# Shaping a minibinder against ppGpp synthetase I

The target is GTP pyrophosphokinase ppGpp synthetase I from Actinomycetes, possibly a single domain of it: MTPLRTFEAKDGWPALRERLAEHVPDVTALDEAVEFAVRWHGDQRRPAGEPYVEHLLEVVAILVEGLGVTDMDMLRVAVLHDVVEDTDCELDTVREKFGGRVAELVGWVTKGDDRAAYLANLASAPKDALTVKLADRMSNVQRLGTHPRQAKQQSYYRETVRTIVPLTRGFPWFAQWYARWQAQFSHLA

The starting minibinder has 66 residues: MRDERRLRRRLKRIYREDFYEFVEANPGNGDDFPRALLRLARRRGDAELFAVYYYYLEYEDDLDEF

Folding the sequences together gives this model.
């Protein structure tokens, strides 16, 4: 059985930037967004203890190395997608710094008070926003078993199968990856 | 509305900080954290930690962090 492909960024942005340079020649244009996100997220960590920035960089890696995305605004959205949700940064600050398209896409992937409504509305999201969201979920679920709470591993698996996997229709690469992922983690069903 | 969103962000940050400390001290026992948080809130008499605990009970599935 072929192992599930994973996308990691454990060595930080300078190492990832060098790795991506042959795919995205102007990848250094992403430096400002990465610095902005690091500044706002501060010392935020993932549940297993890693720096939060590794998640943001995994999303970039998925878009570039998995899908071949070279659209710099989409890569900026990958880096910035939680800055409004998780910090005191406002969407208007993102708009002023990175432009209206980046702010609009970040808005689509920022949860409000109603998780069910947010997930339901993703079916109507622009394709670019949905692409970033599918990569974002992939970054989390590729390492599903690392969450220190097994109950969370189970609930997140079930939610991903119920609400995210159906959104992969029309995205052949994501659909294939999530199907393999679903089989690998099916013991959490 | 805006006050509730800021409150949720604050509770989410406090939850993360206490969770990180617990996991570092208790590898492999992450599912024990809700009990540990409640015990800490009771020991300190800390209304904010009680609020974090009740945020966890109601909104834990809203966390998209791995």
């Amino acid at each position: 059985m072929t192992p599930l492909r994973t996308f990691e960024a454990k060595d930080g942005w300078p190492a990832l930037r060098e790795r991506l340079a042959e795919h995205v020649p102007d990848v250094t244009a992403l430096d400002e967004a990465v610095e902005f996100a690091v500044r706002w997220h501060g010392d935020q960590r993932r549940p297993a203890g890693e720096p939060y920035v590794e998640h943001l960089l995994e999303v970039v890696a998925i878009l570039v190395e998995g899908l071949g995305v070279t659209d710099m605004d989409m890569l900026r959205v990958a880096v910035l997608h939680d800055v409004v949700e998780d910090t005191d940064c406002e969407l208007d600050t993102v708009r002023e710094k990175f432009g209206g398209r980046v702010a609009e896409l970040v808005g689509w992937v920022t949860k409000g008070d109603d998780r069910a409504a947010y997930l339901a509305n993703l079916a109507s999201a622009p394709k670019d926003a949905l692409t970033v969201k599918l990569a974002d979920r992939m970054s989390n679920v590729q390492r599903l078993g690392t969450h220190p709470r097994q109950a969370k591993q189970q609930s997140y698996y079930r939610e991903t199968v119920r609400t995210i996997v159906p959104l992969t229709r029309g995205f052949p690469w994501f659909a294939q990856w999530y199907a393999r992922w679903q089989a690998q983690f099916s013991h959490l069903a | 509305m805006r006050d509730e969103r800021r409150l949720r962000r604050r509770l989410k940050r406090i939850y993360r900080e206490d969770f990180y400390e617990f996991v570092e001290a208790n590898p492999g026992n992450g599912d024990d954290f809700p009990r540990a948080l409640l015990r800490l809130a009771r020991r300190r008499g800390d209304a904010e930690l009680f609020a974090v605990y009740y945020y966890y009970l109601e909104y834990e599935d809203d966390l998209d962090e791995f």

The binder's first helix runs past the target's acidic E85 and D86 and its loop prolines P47 and P148. The binder's acidic tail, residues 60 to 66, lies among target K111, R115, R149 and K152, and ends in a phenylalanine beside target L144, H147 and Y156. All structures and outcomes here are model predictions, not experimental results.

## The first helix and the tail

What does R9M/R13K/G30S/D62H do to the starting sequence? The modelled interaction gets weaker, with no reliable placement. Binder R9 had hydrogen-bonded to the backbone of target V84, and binder D62 had a salt bridge to target R115. Removing either charged side chain could plausibly matter.

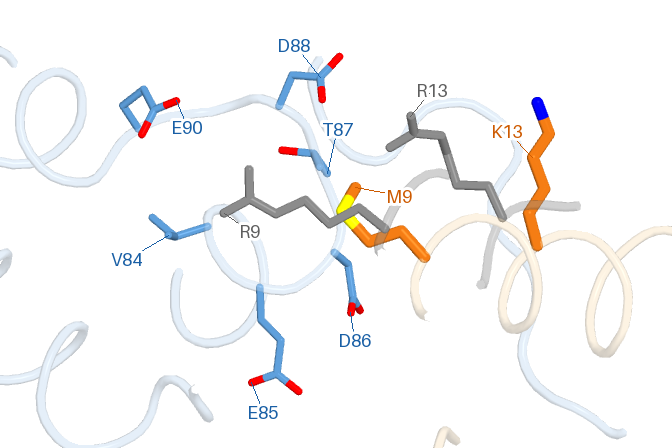
R9M and R13K near target V84, E85 and D86, with old side chains gray, new ones orange and target residues blue. Each close-up shows one of several predicted models, with close polar atoms joined by dashes; some don't hold up in repeat predictions, and the text doesn't count them.

How does E60P/F66Y fare? It is a predicted loss, and its position is uncertain. Proline cannot keep binder E60's salt bridge to target R149, while tyrosine adds a hydroxyl to a closely packed ring. Their effects cannot be separated.

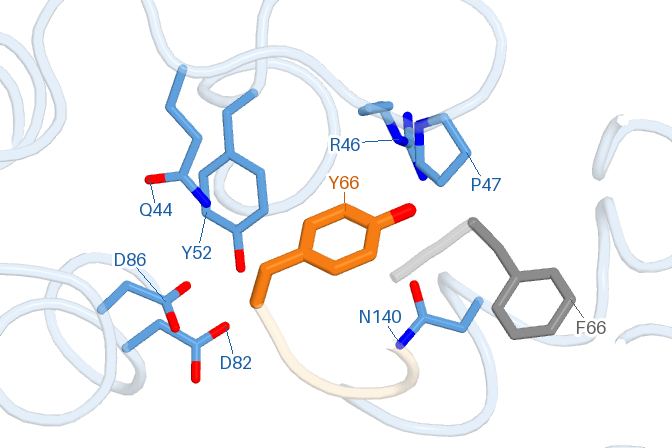
F66Y, overlaid on the earlier pose, near target R46, P47 and N140.

What about V23L/E65G? The pair is expected to hurt, and yields no trustworthy structure. Leucine enlarges a side chain resting on target P148, and glycine removes one resting on target P47, perhaps loosening the tail.

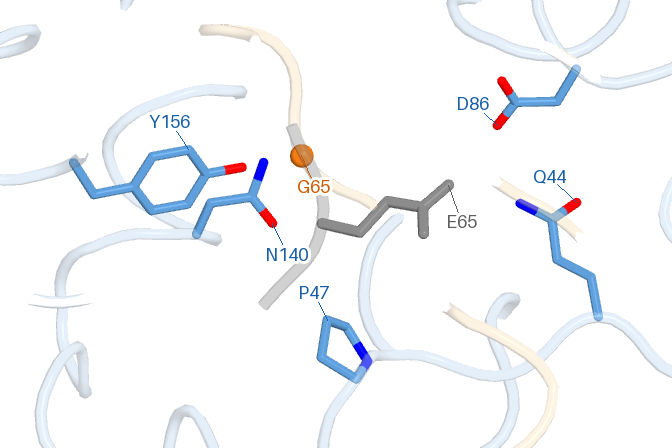
E65G beside target P47 and D86.

Does E17R/Y20L/N29R/D46S change the picture? Yes, it brings a large predicted gain and becomes the parent sequence, the base for further substitutions. Only binder position 20 steadily touches the target: leucine keeps tyrosine's packing against target R45 and P47 but drops its hydrogen bond. The other substitutions make the binder more positive, and the contacts alone do not explain the gain.

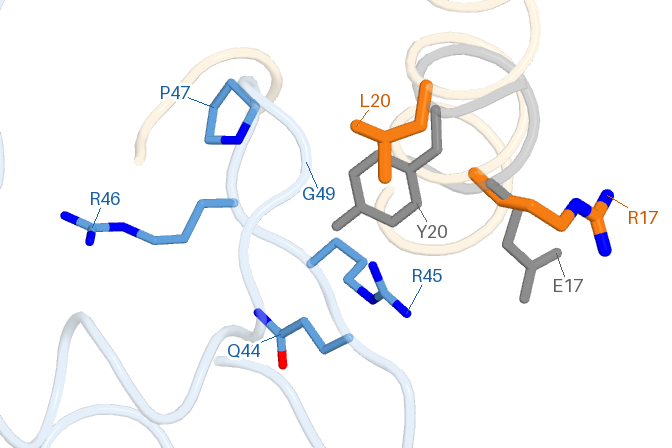
Y20L and E17R with target R45, R46 and P47.

## The tail and its neighboring helices

What happens with V52T/E65P/F66Y? Predicted binding is about unchanged, so the parent sequence stays. In that parent, binder E65 has shifted to pair with target K111 and R115, close to the target's acidic E85. Proline gives up both attraction and repulsion, which may offset each other, and leans on target P47. Binder Y66 keeps phenylalanine's partners and also reaches that proline.

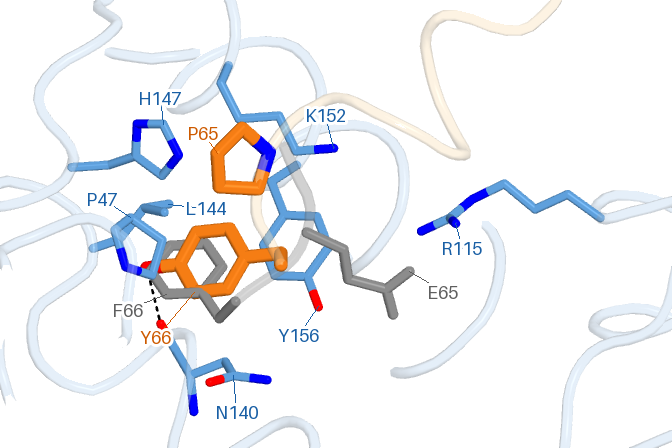
F66Y and E65P among target P47, L144, H147 and Y156.

Where does G30F/P34Q/D62Y/F66Y lead? To a much poorer predicted binder with no settled placement. Binder G30 and P34, in the second helix, only graze target R149, so larger residues might crowd it. D62Y also removes the charge that paired with target R115.

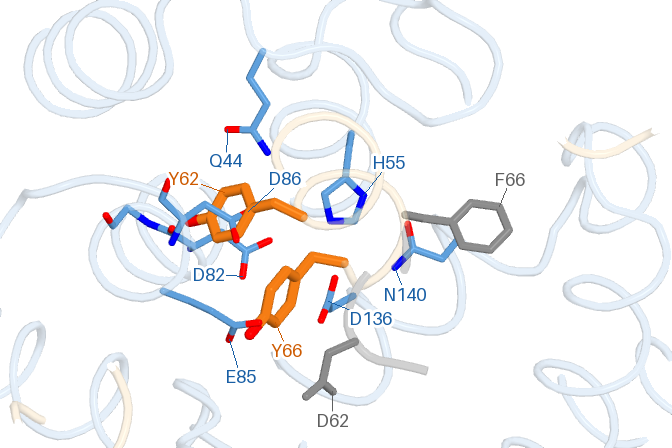
F66Y and D62Y, overlaid on the earlier pose, near target E85, D86 and N140.

What is the effect of Y56F/D64E? The modelled interaction gets stronger, and both substitutions carry forward. In the third helix, binder F56 rests against target R149, which tyrosine hardly reached. The longer acid at binder position 64 leaves that arginine for salt bridges with target K111 and R137. Either change could be responsible.

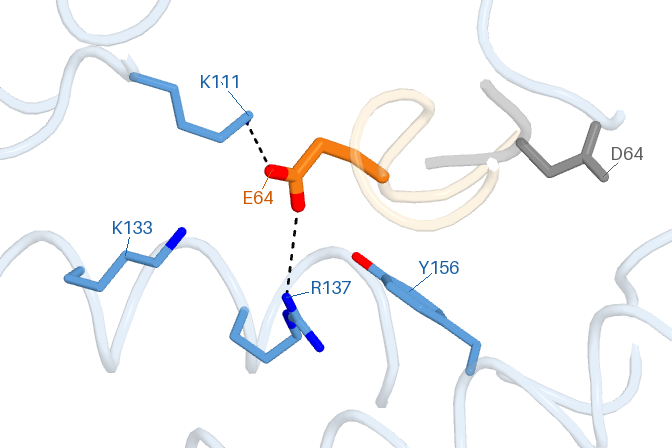
D64E near target K111 and R137, with the old binder overlaid on the new pose.

How does V52T/F66Y do on this parent sequence? It is a large predicted loss. Binder position 52 makes no steady target contact, while Y66 adds hydrogen bonds to target T146 and the H147 backbone. However, binder E64 loses both salt bridges, suggesting that the local gain costs more elsewhere in the tail.

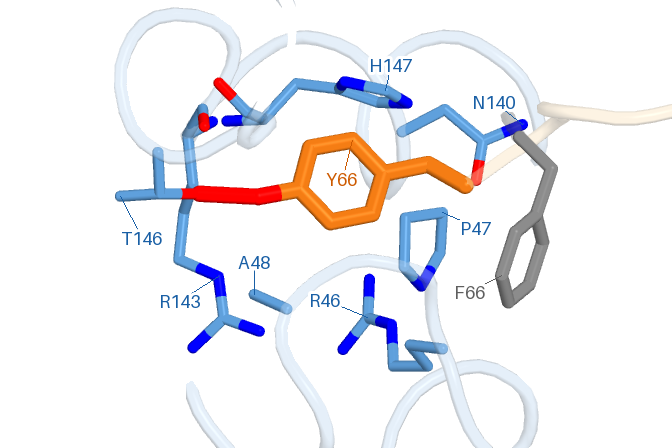
F66Y near target P47, T146 and H147, with the old binder overlaid on the new pose.

And K12R/E65P/F66Y? This design is a poorer predicted binder. Binder R12 keeps the salt bridge to target D86 but meets target E85 only through its backbone. Binder Y66 takes over contacts with target N140, H147 and Y156 from position 65, and binder E64 again loses its charged partners, a possible cost.

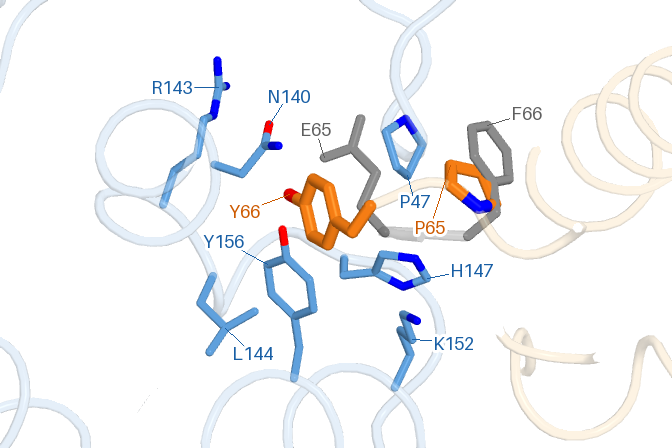
F66Y and E65P near target P47, N140 and Y156, with the old binder overlaid on the new pose.

## The tail's acids

What comes of D62E/E64I? The modelled interaction weakens. Binder E62 still touches target R115 but forms no salt bridge, so charge alone does not preserve the pairing. Nonpolar I64 finds no steady partner where the binder's glutamate had engaged target K111 and R137.

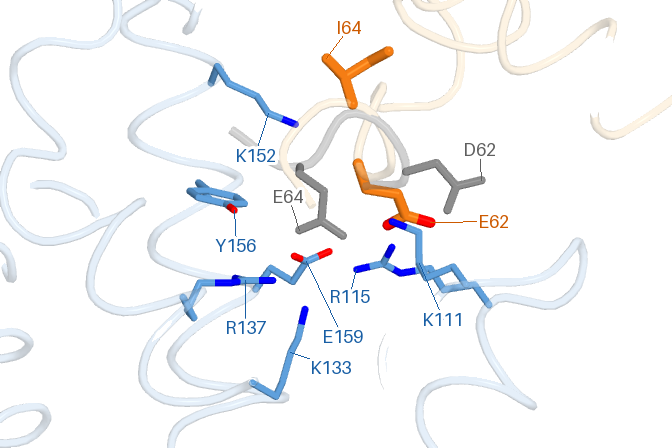
E64I and D62E with target K111, R115 and R137.

What does R9N/D62Y/E64Q do? It is expected to hurt badly, and the binder cannot be placed with confidence. Both tail substitutions neutralize acids that faced basic target residues, and asparagine may be too short to replace binder R9 against target T87.

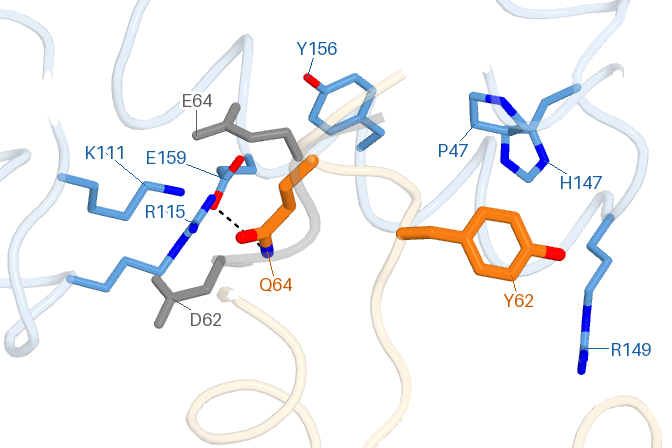
E64Q and D62Y near target K111, R115 and R149.

## Along the first helix and out to the tip

How does F19L/L20R/E60P/F66Y turn out? Predicted binding gets much weaker, with no dependable pose. Binder F19 and L20 had together covered target P47 and P148, and a smaller side chain and a charged one may suit those nonpolar rings poorly. E60P also removes the acid that bonded to target R149 and S155.

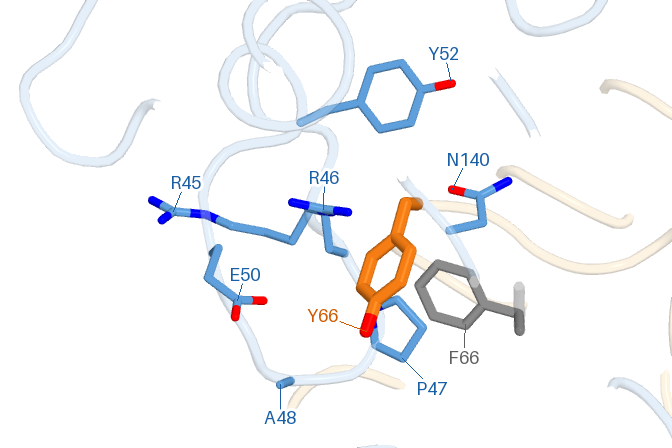
F66Y, overlaid on the earlier pose, near target R45, R46 and P47.

What about E4Y/R5K/V23A/D61E? The predicted loss is large and the placement unclear. E4Y removes a likely repulsion from target D113, but alanine offers target P148 less surface. R5K and D61E keep their charges while altering reach, possibly disturbing salt bridges to target E90 and R162.

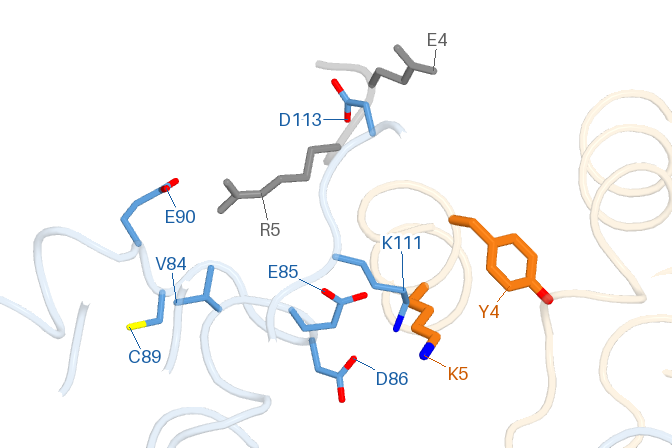
R5K and E4Y, overlaid on the earlier pose, near target E90 and D113.

Does R13M/F56Y/F66I help or hurt? It is expected to hurt greatly. Binder M13 has no steady partner, Y56 trades packing for a hydrogen bond with target R149, and binder I66 reaches target N140, H147 and Y156. Binder E64's salt bridges disappear, which may outweigh the new contacts.

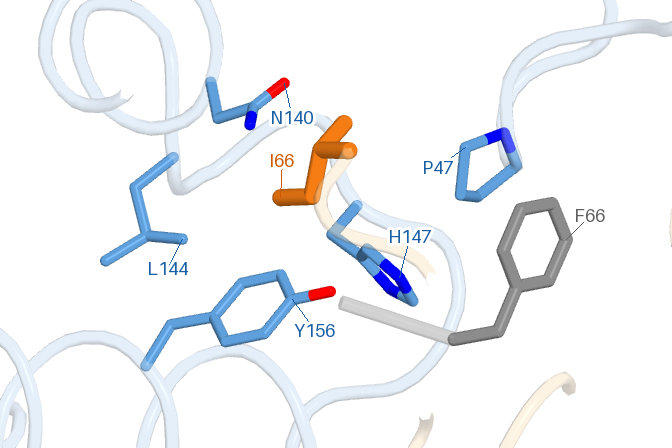
F66I near target N140, H147 and Y156, with the old binder overlaid on the new pose.

What does E60P/E64D/F66Y bring? A predicted gain, making it the parent sequence. Binder P60 lets go of target R149, but binder D64 takes up that salt bridge and hydrogen-bonds to target H147. Binder Y66 nestles among target N140, L144, H147, K152 and Y156, bonding to the L144 backbone. The substitutions may compensate for one another, though context matters: this same tail was a predicted loss when E60P/F66Y was made on the starting sequence.

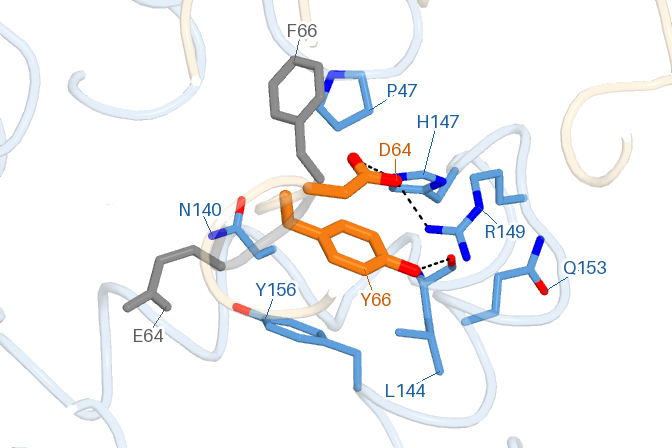
F66Y and E64D with target L144, H147, R149 and Y156.

## The whole interface

The best design carries E17R/Y20L/N29R/D46S/Y56F/E60P/F66Y, with position 64 back at aspartate, and is a far better predicted binder than the start: MRDERRLRRRLKRIYRRDFLEFVEANPGRGDDFPRALLRLARRRGSAELFAVYYYFLEYPDDLDEY

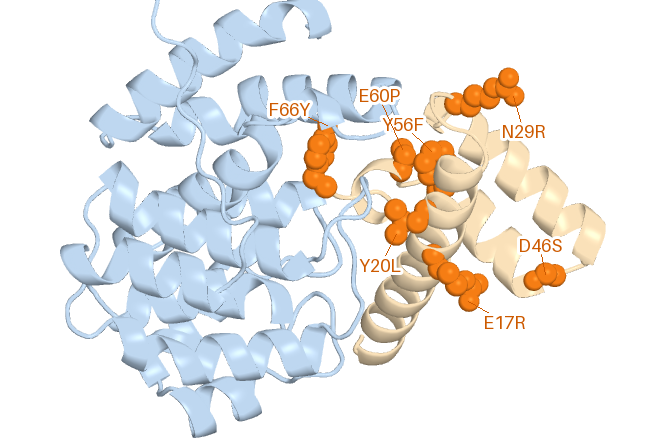
The final complex, with the target pale blue, the binder pale orange and side chains that differ from the start as orange spheres.

Every design combines substitutions, so lessons about single positions are inferences. On the binder's first helix, the predictions favor basic R9 and K12 facing the target's acidic loop around D86, and nonpolar F19, L20 and V23 against the target loops around R45 and P148. Binder F56 adds packing against target R149.

In the tail, they favor aspartates at binder positions 61 and 62 near target K152, K111 and R115, an acid at binder position 64, and an aromatic ring at 66. Tyrosine there is part of a predicted gain only alongside E60P/E64D. They disfavor designs that replace binder R9, V23 or D62, put charge into the nonpolar patch, or break position 64's salt bridges without supplying another.